Mutating a helical minibinder against TPPP3

An isoleucine set among threonines and acidic residues on a short helix was the most distinctive feature of this site on tubulin polymerization-promoting protein family member 3 (TPPP3), from Euteleosteomorpha. Lysine-bearing loops flanked the helix, and the binder was a 65-residue minibinder. All structures and effects here came from computation, not from experiment.

Target sequence: MAESGHREQLLASFQRFAVHGDAKASGRELNGKNWAKLCKDCRVADGKAVTATEVDIVFSKVKQKASRVLTFEEFQRALEELAPKRFKGQSKEEALESMSQLVEGQEPTNAGVTVRPPPDLLQTSSRPPPPSPPLDLL

Starting binder: NPPEEIYNRAFRRFLIALLEYLIKNSKGRKRREFRILLKALREEETFDIDFLMMIFSKIKEVAAQ

This is the structural model for those sequences.
């Protein structure tokens, strides 16, 4: 493990997100929904330096015309485009390394509802009351 | 000459004008998002209909927030 496995780990993360929500997916193509999910889950899109709007813009810029997916190479170009925005004040090479570290080893989070409290959370009886919703949506 | 290119150029100009209006008439997060979209549109010199339609879709999404 002394040699860099960054490309290999990055590819593995790409593939995990590429197959998310579709057991029949090949893992070679990343659609726009799963690209946006990758950016959110890995905190590439942090809502400050990089927003969901910028994530959608870069997807459209790097994909092939008429395509609805990214190849791994296009995914890498998308990260290269976002790196200097996400990590201002770093060199291009440093920003890209920082970006790669955000994405490596990540798995898609489940968006589905899993009502199973972790055991540690149930140990505390001083749970604060939930905040009131800001809107009454009846 | 192709009517598609003329249409796409006009559509880009429409989206620019729309974003300038929305920036003027919005605040906070919405204004920031509209400025991001406007910047992307001004930097893009191609008349790719897929890109223009994505911009329009994002404008609608941000406006609905």
């Amino acid at each position: 493990m002394a040699e860099s496995g960054h490309r290999e780990q990055l590819l593995a993360s790409f593939q995990r997100f590429a197959v998310h929500g579709d057991a029949k997916a090949s893992g070679r193509e990343l659609n726009g929904k799963n690209w946006a999910k990758l950016c959110k889950d890995c905190r590439v899109a942090d809502g400050k330096a990089v927003t969901a709007t910028e994530v959608d813009i870069v997807f459209s810029k790097v994909k092939q015309k008429a395509s609805r997916v990214l190849t791994f190479e296009e995914f890498q170009r998308a990260l290269e485009e976002l790196a200097p925005k996400r990590f201002k004040g770093q060199s291009k090479e440093e920003a890209l390394e920082s970006m790669s570290q955000l994405v490596e080893g990540q798995e898609p989070t489940n968006a589905g509802v899993t009502v199973r409290p972790p055991p540690d959370l149930l140990q505390t009886s001083s749970r604060p009351p939930p905040p009131s919703p800001p809107l009454d949506l009846l | 000459n192709p009517p598609e290119e003329i249409y796409n150029r006009a559509f880009r100009r429409f989206l620019i004008a729309l974003l300038e209006y929305l920036i003027k008439n919005s605040k906070g997060r919405k204004r920031r998002e509209f400025r991001i979209l406007l910047k992307a549109l001004r930097e893009e010199e191609t008349f790719d209909i897929d890109f223009l339609m994505m911009i329009f879709s994002k404008i609608k999404e941000v406006a609905a927030q």

On binder helix 2, R32 hydrogen-bonded to the backbone of target K48, and E33 to target T51 and T53. Binder I36 lay against target E54, while binder L37 and A40 covered that isoleucine, I57. On binder helix 3, D50 hydrogen-bonded to the backbone of target A66, M54 rested on target D56, I57 and S60, and K58 formed a salt bridge with target D56.

Every mutation below was in the binder. Each trial was compared with the reference, meaning the best design so far, initially the starting one.

1. R32->K/V62->I was predicted to leave binding about the same. The lysine lost arginine's hydrogen bond to the backbone of target K48 and only grazed that residue, suggesting the bond contributed little. At position 62 on helix 3, isoleucine was as marginal a neighbour of target T53 as valine had been. The reference stayed.

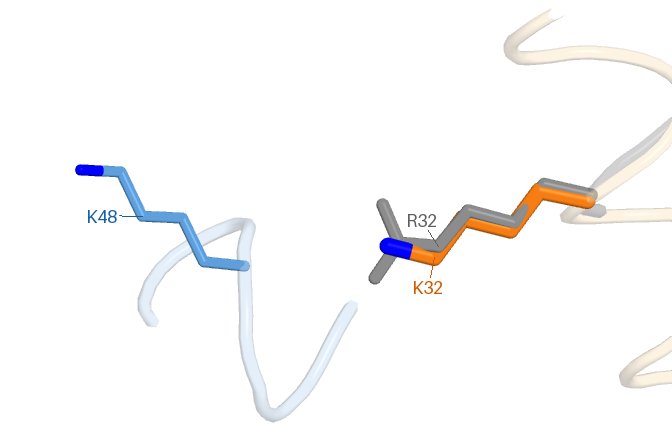
R32->K beside target K48, with the old binder laid onto the new pose (old side chain gray, new one orange, target residues blue). The close-ups each come from a single predicted structure, whose polar contacts are dashed; a bond that most other predictions lack is treated as absent in the text.

2. E33->D/M54->H was predicted to bind far worse. The aspartate still hydrogen-bonded to target T51 and T53. Histidine traded methionine's packing on target D56, I57 and S60 for hydrogen bonds to D56 and S60. The pose shifted, and binder K58 lost both its salt bridge to target D56 and its packing on T53. New hydrogen bonds were apparently a poor exchange for nonpolar cover and an ion pair.

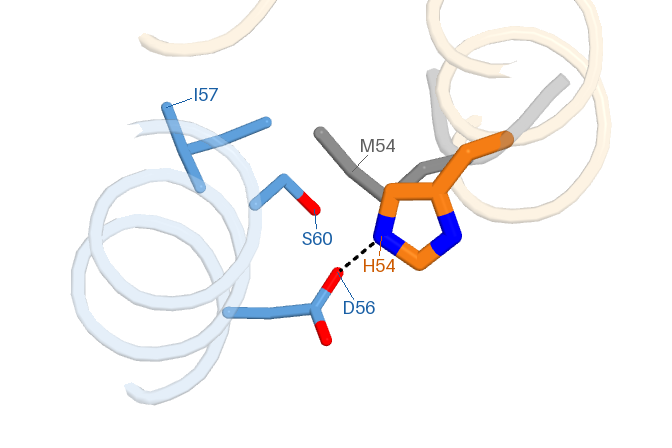
M54->H with target D56, I57 and S60.

3. D48->K/D50->T/M54->F was predicted to destabilize the complex severely. No reliable pose emerged, so only the old contacts offered clues. Position 48, in a binder loop, turned positive near target K65. Threonine removed the carboxylate that had bonded to the backbone of target A66, and a rigid ring replaced the flexible methionine over target I57. Any of these could have hurt.

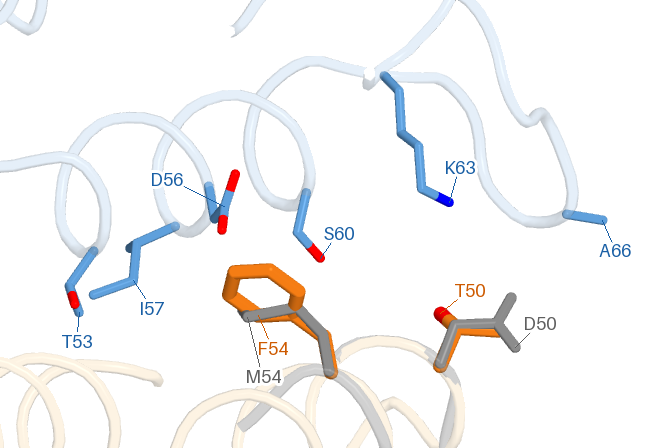
M54->F and D50->T laid onto the reference pose, near target D56, I57, S60 and A66.

4. With D50->W/K58->L/V62->H, the binder was predicted to bind much worse, and its placement was uncertain. Tryptophan put a bulky ring where a small acid had met the target's A66 loop, and leucine could not pair with target D56 as lysine had. These losses seemed likelier causes than the change at the peripheral position 62.

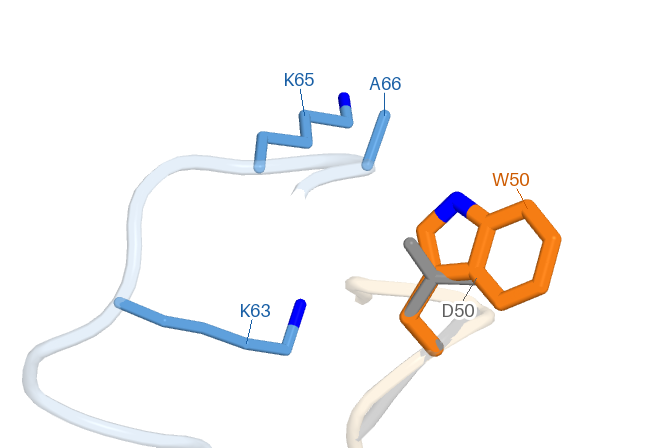
D50->W laid onto the reference pose, beside target K63, K65 and A66.

5. E33->K/F51->L/K58->R was predicted to destabilize the complex greatly. The model could not settle on a pose. Glutamate 33 had accepted hydrogen bonds from target T51 and T53, which a lysine side chain cannot do, making that mutation the main suspect. Binder F51 had only brushed target S60 and K61, and arginine at 58 kept the positive charge facing target D56.

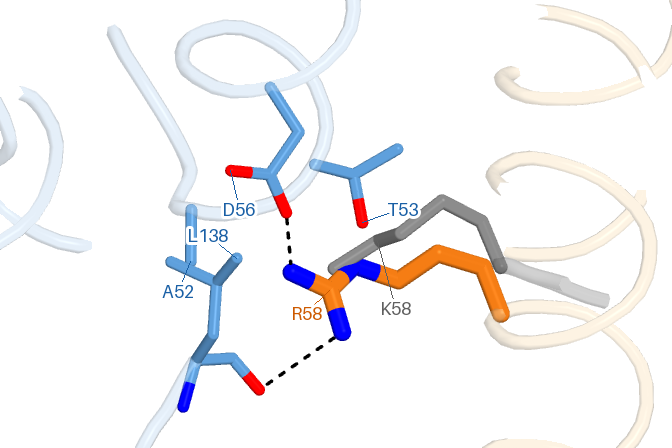
K58->R with target A52, T53, D56 and L138.

6. D50->H/F51->W was also predicted to bind far worse, without a dependable pose. Two neighbours on helix 3 grew at once, and the acid that had bonded to target A66 disappeared. Lost charge or crowding near target S60 and K61 were both plausible explanations.

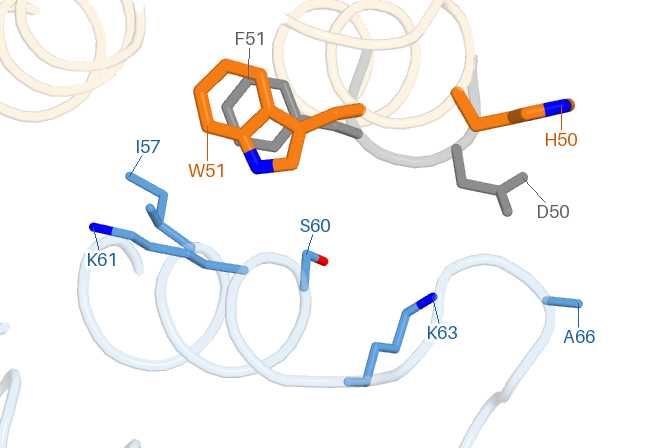
D50->H and F51->W near target S60, K61, K63 and A66.

7. For R32->M/L37->K/A40->Y, the prediction was a strongly destabilized complex. No convincing arrangement was found. Leucine 37 had lain on target T53 and I57, and alanine 40 had fitted close against I57. A charge at one and a large ring at the other probably spoiled this small hydrophobic patch.

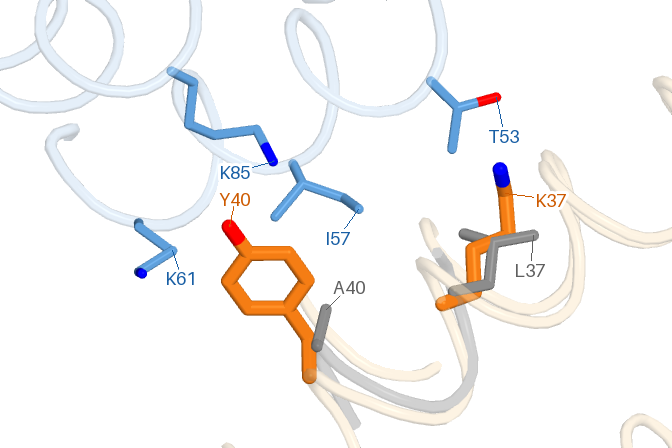
A40->Y and L37->K laid onto the reference pose, around target T53 and I57.

8. R32->L/L37->V/D48->G was predicted to bind much worse. Here too the docking was unresolved. Valine is greasy but shorter than leucine and less comfortable in a helix, so it may have fallen short of target T53 and I57. The variant also gave up the side chain that bonded to target K48 and the loop acid near target K65, leaving the cause open.

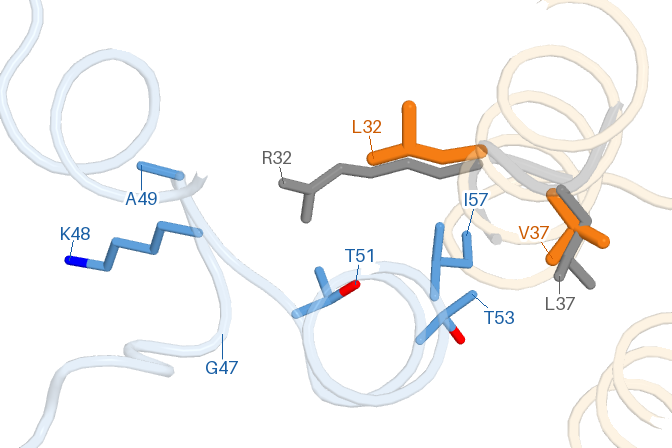
L37->V and R32->L laid onto the reference pose, with target K48, T53 and I57.

9. R32->I/E33->L/F51->L was predicted to destabilize the complex heavily, and gave no trustworthy pose. Neither isoleucine nor leucine could make the old side-chain hydrogen bonds to target K48, T51 and T53. As in trial 5, the acid at 33 was gone, but both trials also carried F51->L, so the two effects could not be separated.

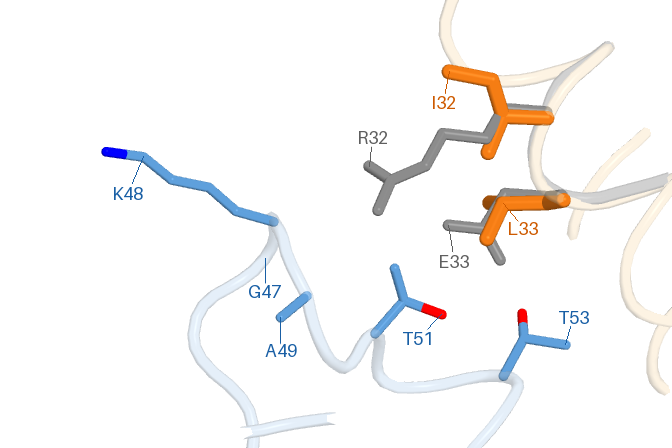
E33->L and R32->I laid onto the reference pose, with target K48, T51 and T53.

10. R32->Q/L37->M made no clear difference to predicted binding. Glutamine made only glancing contact with target K48, and methionine kept leucine's packing on target T53 but not on I57. In a shifted pose, binder I55 reached target I57 and binder R29 hydrogen-bonded to the backbone of target G47, perhaps making up the difference. The reference was unchanged.

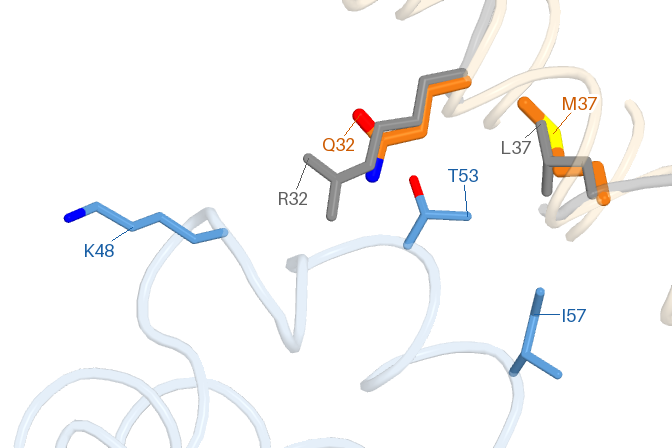
R32->Q and L37->M with target K48, T53 and I57, the old binder laid onto the new pose.

11. R13->D/I16->L/E33->D was predicted to bind about as well as the reference. Positions 13 and 16 on helix 1 had no consistent target contact before or after. The pose moved, and the shorter acid at 33 held target T51 but let go of T53. Since aspartate was tolerated here, M54->H became the likelier cause of the drop in trial 2. These mutations were not kept.

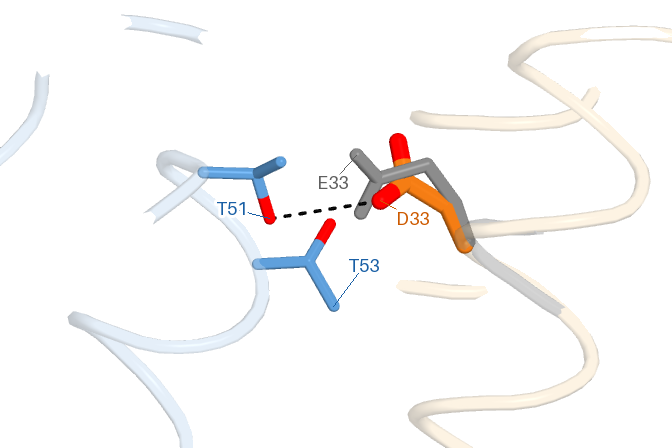
E33->D with target T51 and T53, the old binder laid onto the new pose.

12. I36->Q/L37->N/D50->Q was predicted to bind far worse, with no well-defined pose. Amides replaced the side chains that had packed on target E54, T53 and I57, and the acid facing target A66 was neutralized. Asparagine at 37 looked particularly ill suited to covering an isoleucine, though nothing isolated its effect.

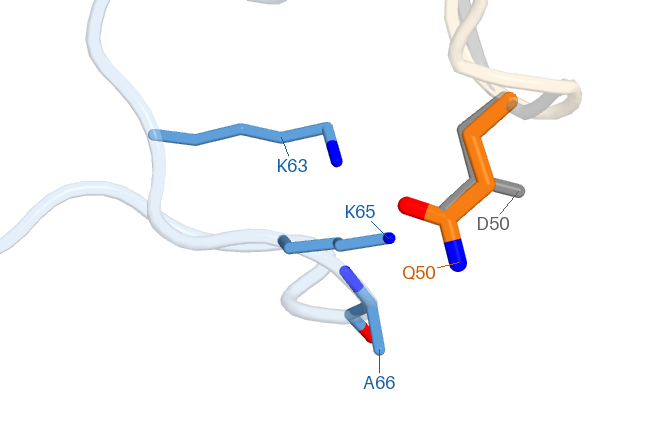
D50->Q laid onto the reference pose, beside target K63, K65 and A66.

13. R29->F/D48->E/S57->R was predicted to stabilize the complex. Aspartate 48 had scarcely reached target K65, whereas glutamate, one methylene longer, packed against it and formed a salt bridge. That was the most visible gain, although the three mutations were not tested apart. Phenylalanine 29 on helix 2 lightly touched target T51, and position 57 on helix 3 had no lasting contact either way. All three were carried forward in the new reference.

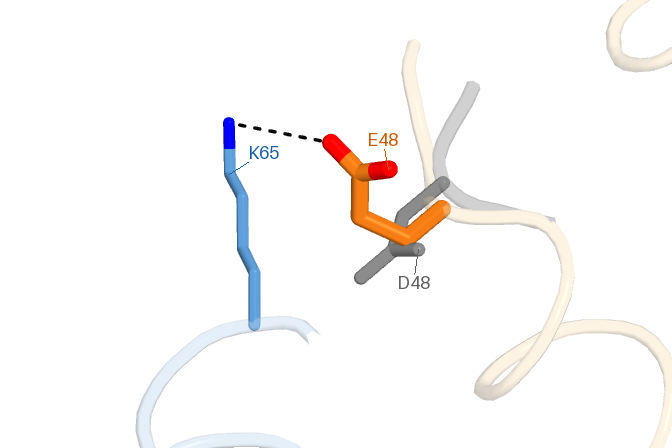
D48->E with target K65.

14. E33->R/F51->W was predicted to bind much worse than this new reference, and could not be placed with confidence. Arginine removed the acceptor for target T51 and T53, while tryptophan enlarged a ring that now rested on target S60. Each resembled a change in an earlier weakened variant, so either could have been responsible.

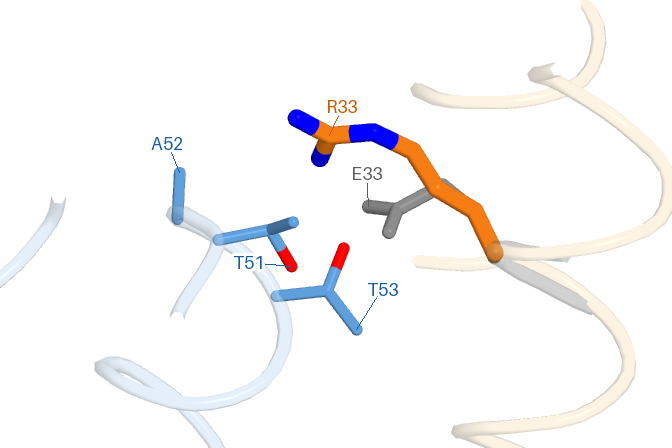
E33->R laid onto the reference pose, with target T51, A52 and T53.

15. A40->T/I55->F was predicted to destabilize the complex sharply. Threonine packed on target I57 as alanine had, and phenylalanine on helix 3 turned a faint contact with I57 into real packing. The pose shifted, adding packing of binder R32 on target K48 and binder F51 on target K61. However, binder D50 lost a salt bridge it had with target K63, and binder M54 left target D56. Extra bulk around I57 may have levered the binder away from more valuable contacts.

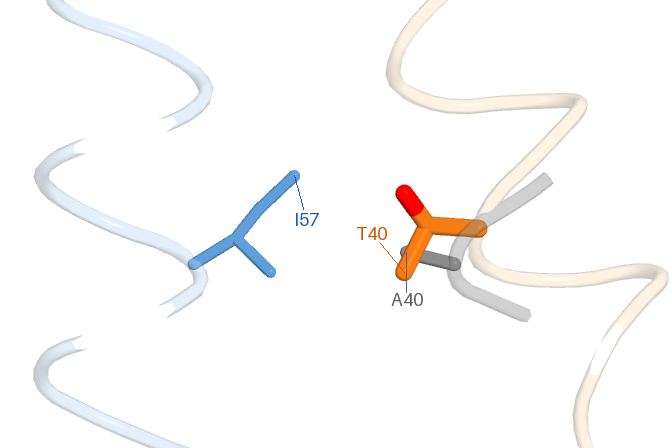
A40->T against target I57.

16. I36->R/K58->R was predicted to bind better. Isoleucine 36 had merely lain against target E54, whereas arginine formed a salt bridge with it and packed on target T53. Arginine 58 kept lysine's contacts, including the bridge to target D56, and added packing on target A52 and a hydrogen bond to T53. As the pose shifted, binder D50 swapped target K63 for R68, and binder R32 lost its bond to target K48. Long cationic side chains apparently suited this acidic helix, which also argued against blaming K58->R in trial 5. Both mutations were kept.

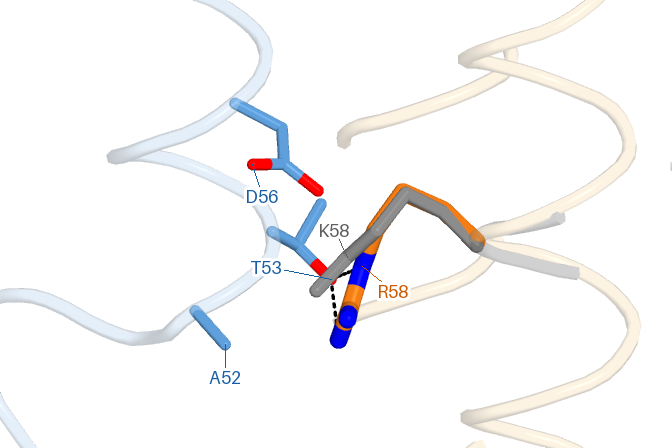
K58->R with target A52, T53 and D56, the old binder laid onto the new pose.

The best design overall was R29->F/I36->R/D48->E/S57->R/K58->R, which had a confidently modelled interface and was predicted to bind better than the start.

Final binder: NPPEEIYNRAFRRFLIALLEYLIKNSKGFKRREFRRLLKALREEETFEIDFLMMIFRRIKEVAAQ

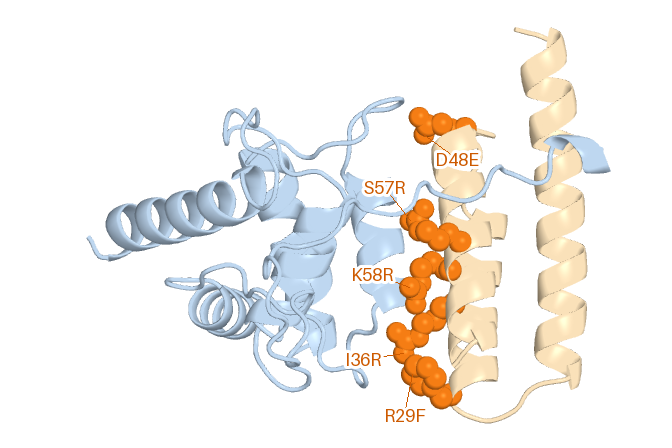
The whole final complex, with the target pale blue, the binder pale orange and side chains that differ from the start shown as orange spheres.

For this target, the predictions favored matching charge region by region. Arginines at binder 36 and 58 paired with target E54 and D56. Acids at binder 48 and 50 faced the basic loop, ending up with target K63 and R68 respectively. A third acid at binder 33, glutamate or aspartate, held the target's threonines at the start of the helix.

Between these, the predictions favored modest nonpolar side chains over target T53 and I57: leucine or methionine at 37, alanine at 40 and methionine at 54. Binder F51 sat on target S60 and F29 on target T51, while binder Y7, F11 and M53 met the target's proline-rich tail. Position 32 accepted lysine or glutamine.

The changes to avoid, inferred from combined mutations, were removing the acid at 33 or 50, putting polar groups at 37 or 54, replacing F51, and crowding target I57 with larger side chains.